An arginine on a β-strand stood out at this site, where it met both a charged side chain and the backbone of the binder. It belonged to the target, a GxxExxY protein from an unclassified member of the Gemmatimonadota, possibly represented here by just one domain. The binder was a 122-residue nanobody.

Target sequence: MSVPILAIDAERAIALADERAPATRLVHEHVTGRILAAFFAVHRELGHGFADAVYLRAIVLELASRGVQAEQDVPLGVFYKGRKVGTYAADLLVEGKVVLSIRTGPELNEGDRLRLLNCMRCSQAEVGMLLHFGPKPDFRRFLGRVVVEQGASDAGGRGARRDAHD

Starting nanobody: QVQLVESGGGSVQAGGSLRLSCAASGSGFIIDIMGWYRQAPGKQRELVAAIFSDGYTEYADFVKGRFTISRDNAKNTVYLQMNSLKPEDTAVYYCKALASDLLNDGKNYDYWGQGTQVTVSS

Residues are numbered sequentially along each chain, with no antibody scheme. All structures and binding effects are model predictions, and experiments might tell a different story.

That arginine, Arg141, began with a salt bridge to Asp32 of the nanobody's CDR1. The rest of CDR1 lay largely along the target's loop around Thr24 and Leu26, CDR2 covered the helix bearing Gly33, Leu36 and Ala37, and CDR3 followed the strand from Phe139 to Leu143. Each round tested one substitution on the incumbent, the best design up to that point.

## Round 1: F52Y

The nanobody carrying F52Y in CDR2 was predicted to outperform the starting design in binding, and became the incumbent. Phe52 had rested on the target's helical Gly33, Leu36 and Ala37, and tyrosine kept the latter two. The pose shifted, giving binder Glu58 a salt bridge to target Arg44, while binder Asp54 and Tyr56 lost hydrogen bonds to the target's Arg34 backbone and Arg66, respectively. The new hydroxyl had no evident partner, so the benefit may have come from the repositioning.

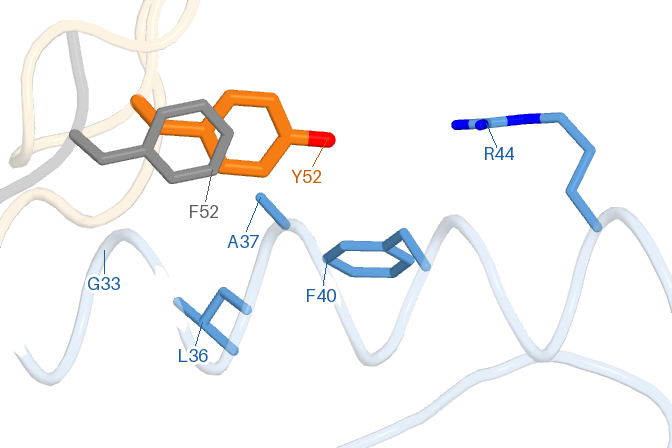
F52Y, with the old side chain in gray, the new one in orange and target residues, including Leu36, Ala37 and Arg44, in blue. Here and below, any dashes link polar atoms that lie close in one sampled model; only those that persist from model to model count as bonds in the text.

## Round 2: I33V

Judged against the incumbent, I33V in CDR1 diminished predicted binding and was not kept. Ile33 had packed against Phe40 on the target helix, whereas valine made no lasting contact and the pose moved. One carbon shorter, it probably could not reach the ring.

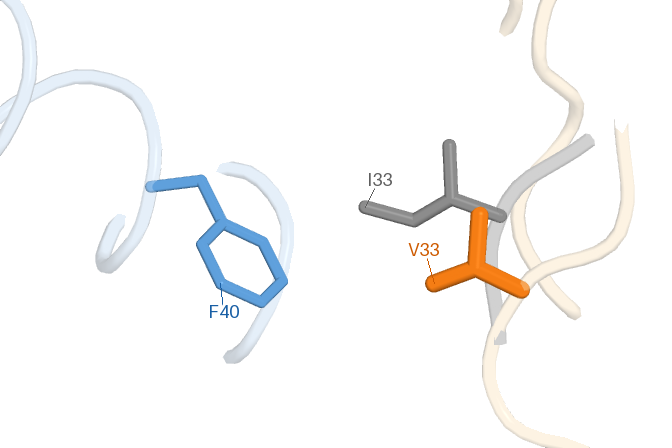
I33V beside target Phe40.

## Round 3: L98M

All told, the L98M variant was predicted to bind more strongly, and it took over as incumbent. Leu98 in CDR3 had leaned on the target's Phe40 and Phe139, which methionine only grazed. In the altered pose, binder Ser53 packed against target Glu29, and binder Asn108 gave up hydrogen bonds to target Asp138 and the Phe139 backbone. The flexible methionine may have let the nanobody settle differently, but its own contacts did not explain the gain.

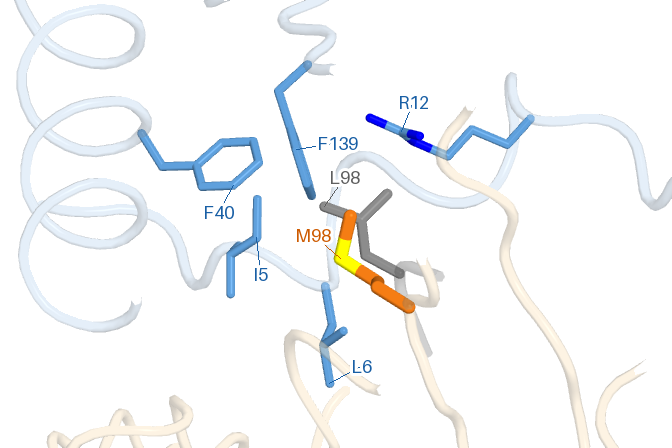
L98M with target residues including Phe40 and Phe139.

## Round 4: G35E

The design with G35E, at the end of CDR1, underperformed the incumbent in computed binding and was dropped. Neither glycine nor glutamate held a steady contact with the target, yet the pose changed. This position usually points toward the nanobody's own CDR3, where a charged side chain might have been hard to accommodate.

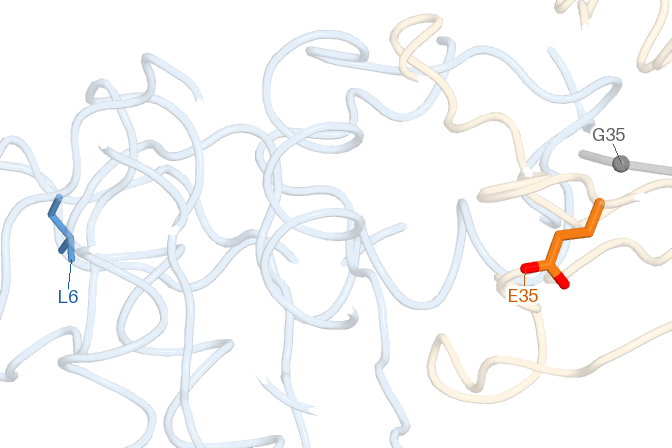
G35E near target Leu6.

## Round 5: L102R

Relative to the incumbent, L102R in CDR3 sharply reduced predicted binding and was rejected. Leu102 had made a hydrophobic contact with Leu143 on the target strand. With arginine, the complex could not be modelled reliably, so there were no new contacts to inspect. A long cation was plausibly a poor partner for leucine, particularly with target Arg141 nearby.

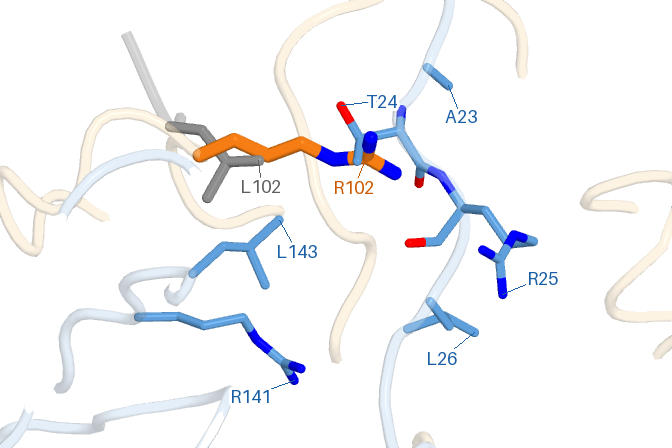
L102R laid onto the earlier design's pose, with target residues including Arg141 and Leu143.

## Round 6: I30E

Overall, the I30E variant was expected to bind far more weakly, and the incumbent stayed. Ile30 in CDR1 had sat between the target's loop and strand, touching Thr24, Leu26 and Arg141. The glutamate variant found no convincing placement. Although Arg141 might seem an inviting partner, it already paired with binder Asp32, and a second carboxylate may have been costly to desolvate beside Leu26.

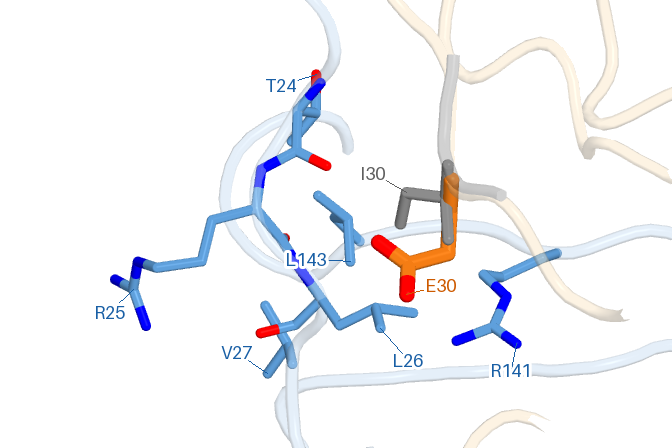
I30E laid onto the earlier design's pose, with target residues including Thr24, Leu26 and Arg141.

## Round 7: D54L

The nanobody bearing D54L in CDR2 fell far short of the incumbent in predicted binding and was discarded. Asp54 had lain against His30, Gly33 and Arg34 of the target helix, forming a salt bridge with the arginine. No dependable pose emerged for leucine. It could offer packing but no countercharge, which suggests that the ion pair mattered.

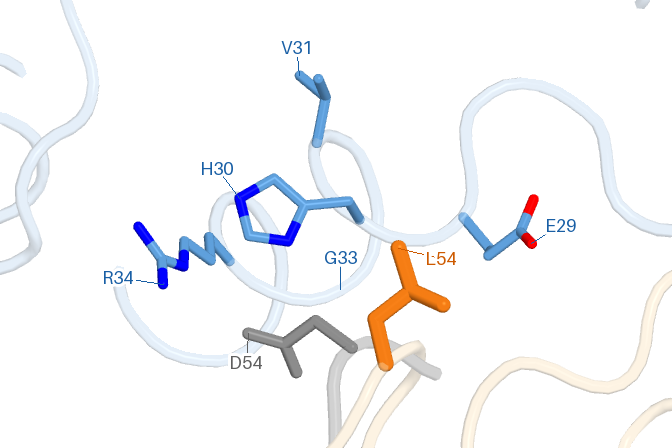
D54L laid onto the earlier design's pose, with target residues including His30, Gly33 and Arg34.

## Round 8: D105N

Set against the incumbent, D105N in CDR3 lowered predicted binding and was not adopted. Asp105 had formed salt bridges with the target's Arg113 and Arg140, despite lying close to the like charge of target Glu110. Asparagine still touched and hydrogen-bonded to Arg113, and binder Tyr52 picked up target Phe40. Removing the charge apparently cost more in attraction than it saved in repulsion.

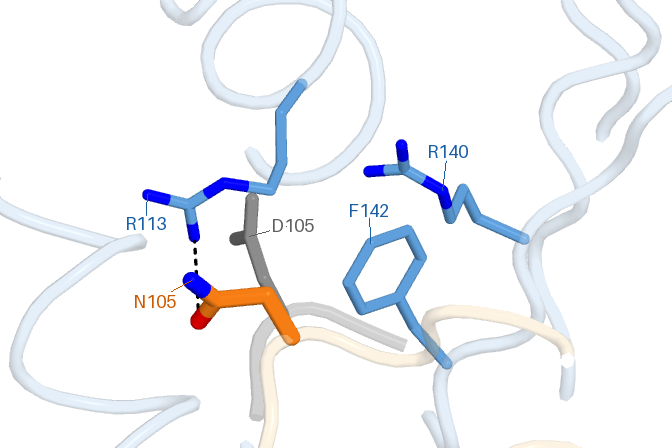
D105N with target Arg113, Arg140 and Phe142.

## Round 9: G106V

On balance, the G106V variant was computed to bind much more weakly and was set aside. Gly106 in CDR3 had been hydrogen-bonded to target Arg141, backbone to backbone, and valine left the nanobody without a well-defined position. Glycine permits close approach and unusual backbone angles, either of which a β-branched side chain could have denied.

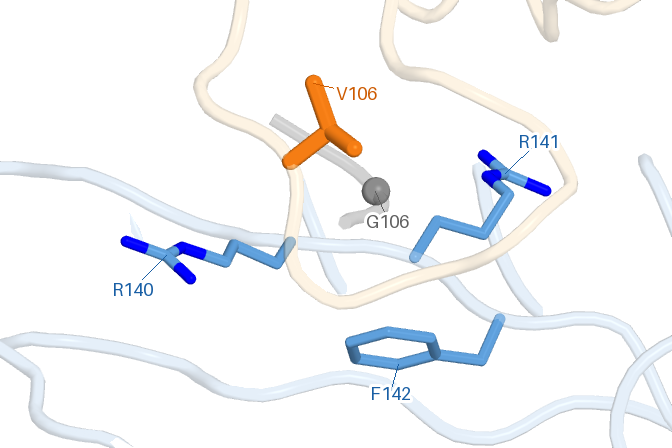
G106V laid onto the earlier design's pose, with target Arg140, Arg141 and Phe142.

## Round 10: G26F

The design carrying G26F in CDR1 trailed the incumbent badly in predicted binding and went no further. Gly26 had only brushed Thr24 in the target loop. Phenylalanine found no stable contact, and the nanobody shifted. So little direct contact was lost that the likelier cause was CDR1 needing glycine's small size or backbone freedom.

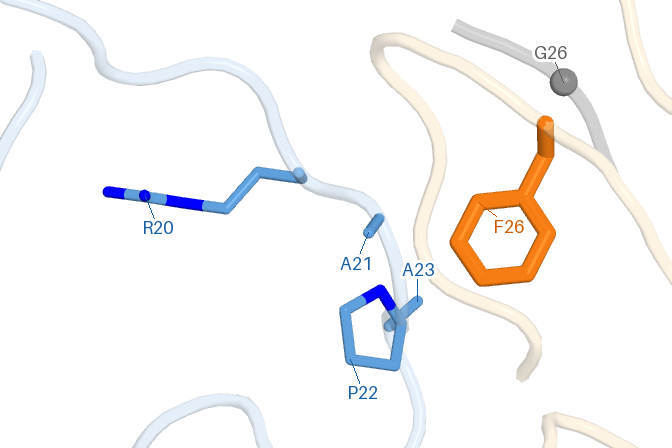
G26F with the old binder laid onto the new pose, beside target Arg20, Ala21, Pro22 and Ala23.

## Round 11: D110Y

Compared with the incumbent, D110Y in CDR3 greatly diminished modelled binding and was not retained. Neither side chain engaged the target consistently. As the pose moved, binder Met98 packed against target Phe139 and binder Asn108 recovered the hydrogen bonds lost in round 3, while binder Ser53 lost one to the target's Gly33 backbone. These changes hardly accounted for so large a drop. The aspartate may instead have helped shape CDR3.

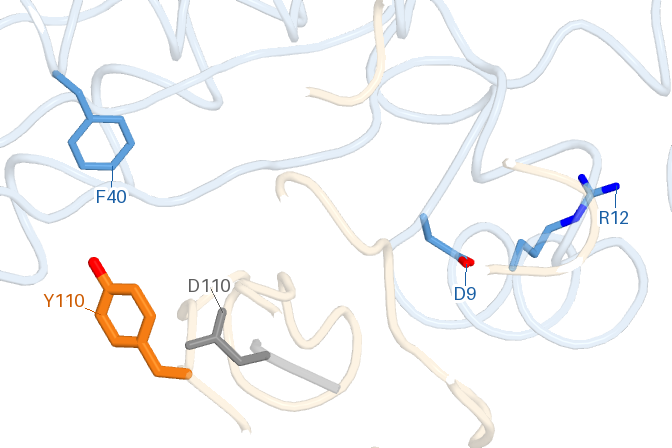
D110Y with target Asp9, Arg12 and Phe40.

## Round 12: Y52N

All told, the Y52N variant was predicted to bind far more weakly, so tyrosine stayed. Tyr52 had covered the target's Leu36 and Ala37, and with asparagine no trustworthy complex was obtained. Both phenylalanine and tyrosine had packed here, suggesting that this nonpolar stretch of helix needed a broad ring that a short amide could not replace.

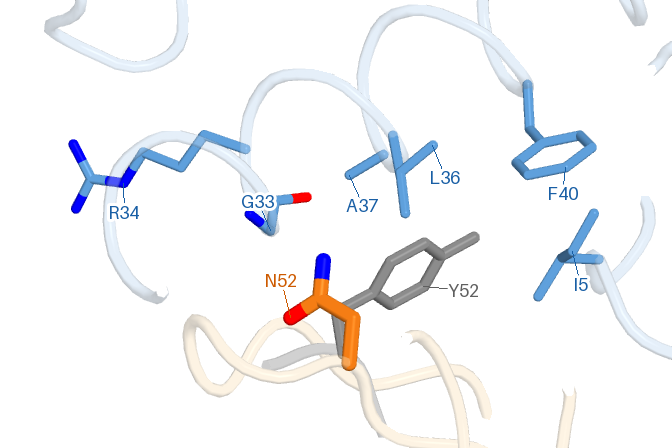
Y52N laid onto the earlier design's pose, with target residues including Leu36, Ala37 and Phe40.

## Round 13: G35S

The nanobody with G35S underperformed the incumbent in predicted binding and was passed over. Like glycine, serine had no persistent target contact, though the pose shifted and binder Leu103 reached target Ile14. Since a small neutral residue and a larger charged one had both fared worse, the simplest inference was that there was little room for a side chain here.

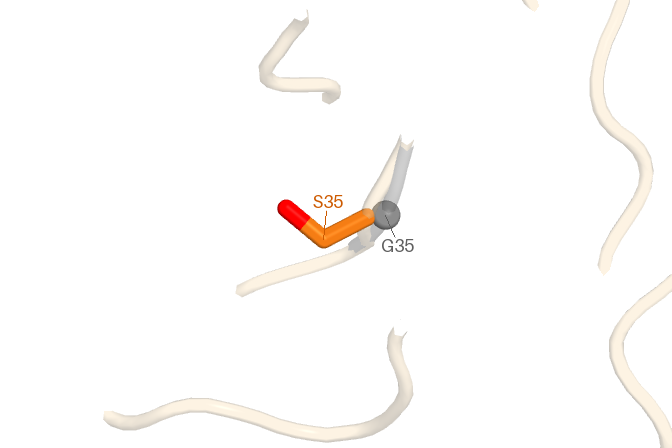
G35S with the old binder laid onto the new pose, and no target residue close enough to be drawn.

## Round 14: K96I

Judged against the incumbent, K96I at the base of CDR3 caused a large loss of predicted binding and was rejected. Neither residue maintained contact with the target. The pose changed and binder Tyr52 gained packing on target Phe40, which did not explain the loss. Lys96 may have supported the loop from within the nanobody.

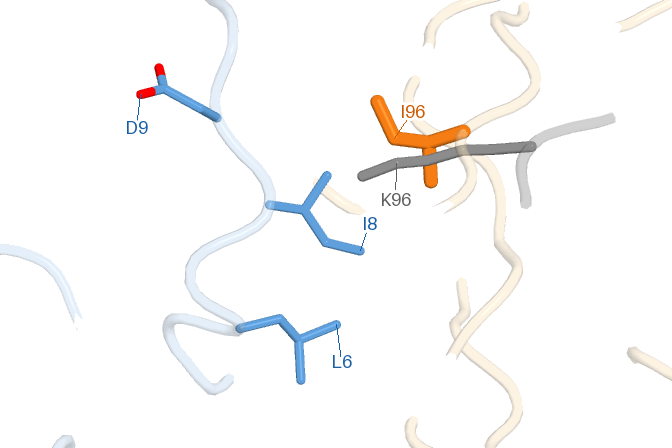
K96I with target Leu6, Ile8 and Asp9.

## Round 15: L102I

Overall, the L102I variant was expected to bind more strongly, and it became the incumbent. Isoleucine kept the hydrophobic contact with target Leu143 that leucine had made. With the accompanying shift, binder Ser25 hydrogen-bonded to the target's Glu19 backbone and packed against Arg20, and binder Gly26 formed a backbone hydrogen bond with target Ala21. Binder Asp105 lost its salt bridge to target Arg113. The different branching seemed to favor a pose that engaged more of the target loop.

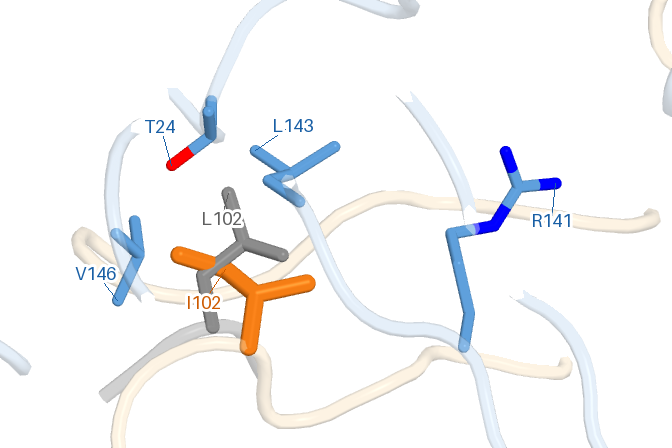
L102I with target Thr24, Arg141, Leu143 and Val146.

## Round 16: N104L

The design bearing N104L in CDR3 fell below the incumbent in computed binding and was not kept. Asn104 had made no steady target contact, and leucine merely skimmed target Arg113. Meanwhile, binder Ser25 lost its hold on target Glu19 and Arg20, and binder Ile33 came off target Leu36. The added hydrophobic surface found little to cover, and those distant losses may have been the real cost.

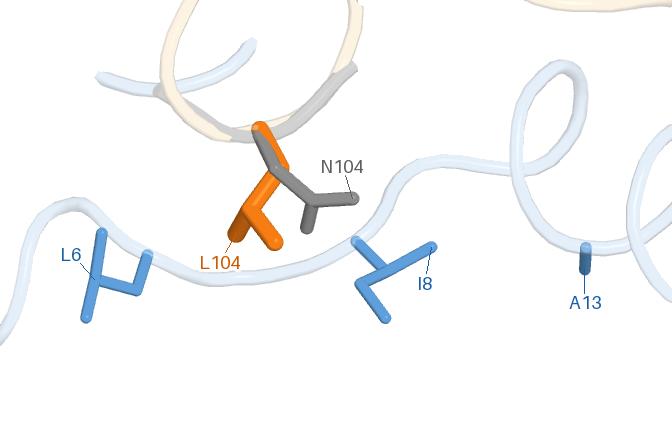
N104L with target Leu6, Ile8 and Ala13.

## Round 17: I30S

Relative to the incumbent, I30S left predicted binding about the same, and isoleucine was retained. Ile30 had touched the target's Thr24, Leu26, Arg141 and Leu143, whereas serine touched only Leu26. Binder Ile102 gained contact with target Thr24, perhaps compensating, while binder Ser53 and Asn73 left target Leu26. This tolerance suggested that the earlier glutamate had suffered more from its charge than from lost packing, although the two were tested on different incumbents.

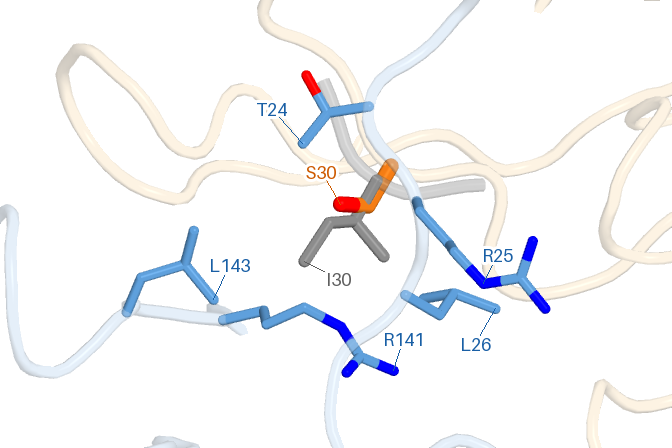
I30S with target residues including Thr24, Leu26, Arg141 and Leu143.

## What the target wants

The best design was the incumbent from round 15, combining F52Y, L98M and L102I. It was predicted to bind far better than the starting nanobody, and its interface was modelled with confidence.

Final nanobody: QVQLVESGGGSVQAGGSLRLSCAASGSGFIIDIMGWYRQAPGKQRELVAAIYSDGYTEYADFVKGRFTISRDNAKNTVYLQMNSLKPEDTAVYYCKAMASDILNDGKNYDYWGQGTQVTVSS

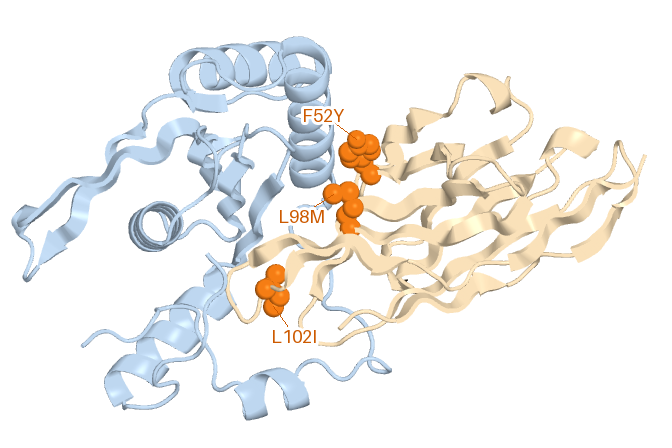
The final complex, with the target in pale blue, the binder in pale orange and the side chains that differ from the start as orange spheres.

Against the target helix, the predictions favor an aromatic residue at binder position 52, preferably tyrosine, over Leu36, Ala37 and Phe40, and isoleucine at 33 to reach the same patch. They favor aspartate at 54 opposite target Arg34. Binder Glu58 added a salt bridge to target Arg44, though it was never varied.

Along the target strand, they favor an aliphatic residue at binder position 102 against Leu143, with isoleucine the best tried, and glycine at 106 for backbone pairing with Arg141. Binder Asp32, also untested, paired with that arginine in both the starting and final designs. Aspartate was preferred to asparagine at 105, although its salt bridges were not part of the final interface, and methionine to leucine at 98 despite making less contact.

The target loop was held largely by backbone hydrogen bonds involving binder residues 25 to 29, with glycine favored at 26 and either isoleucine or serine acceptable at 30. The predictions argue against glutamate at 30, arginine at 102 and adding side chains to the glycines at 26, 35 and 106. They also favor leaving binder Lys96, Asn104 and Asp110 in place, since the hydrophobic or aromatic replacement tried at each weakened predicted binding even though none of the three had a steady contact with the target.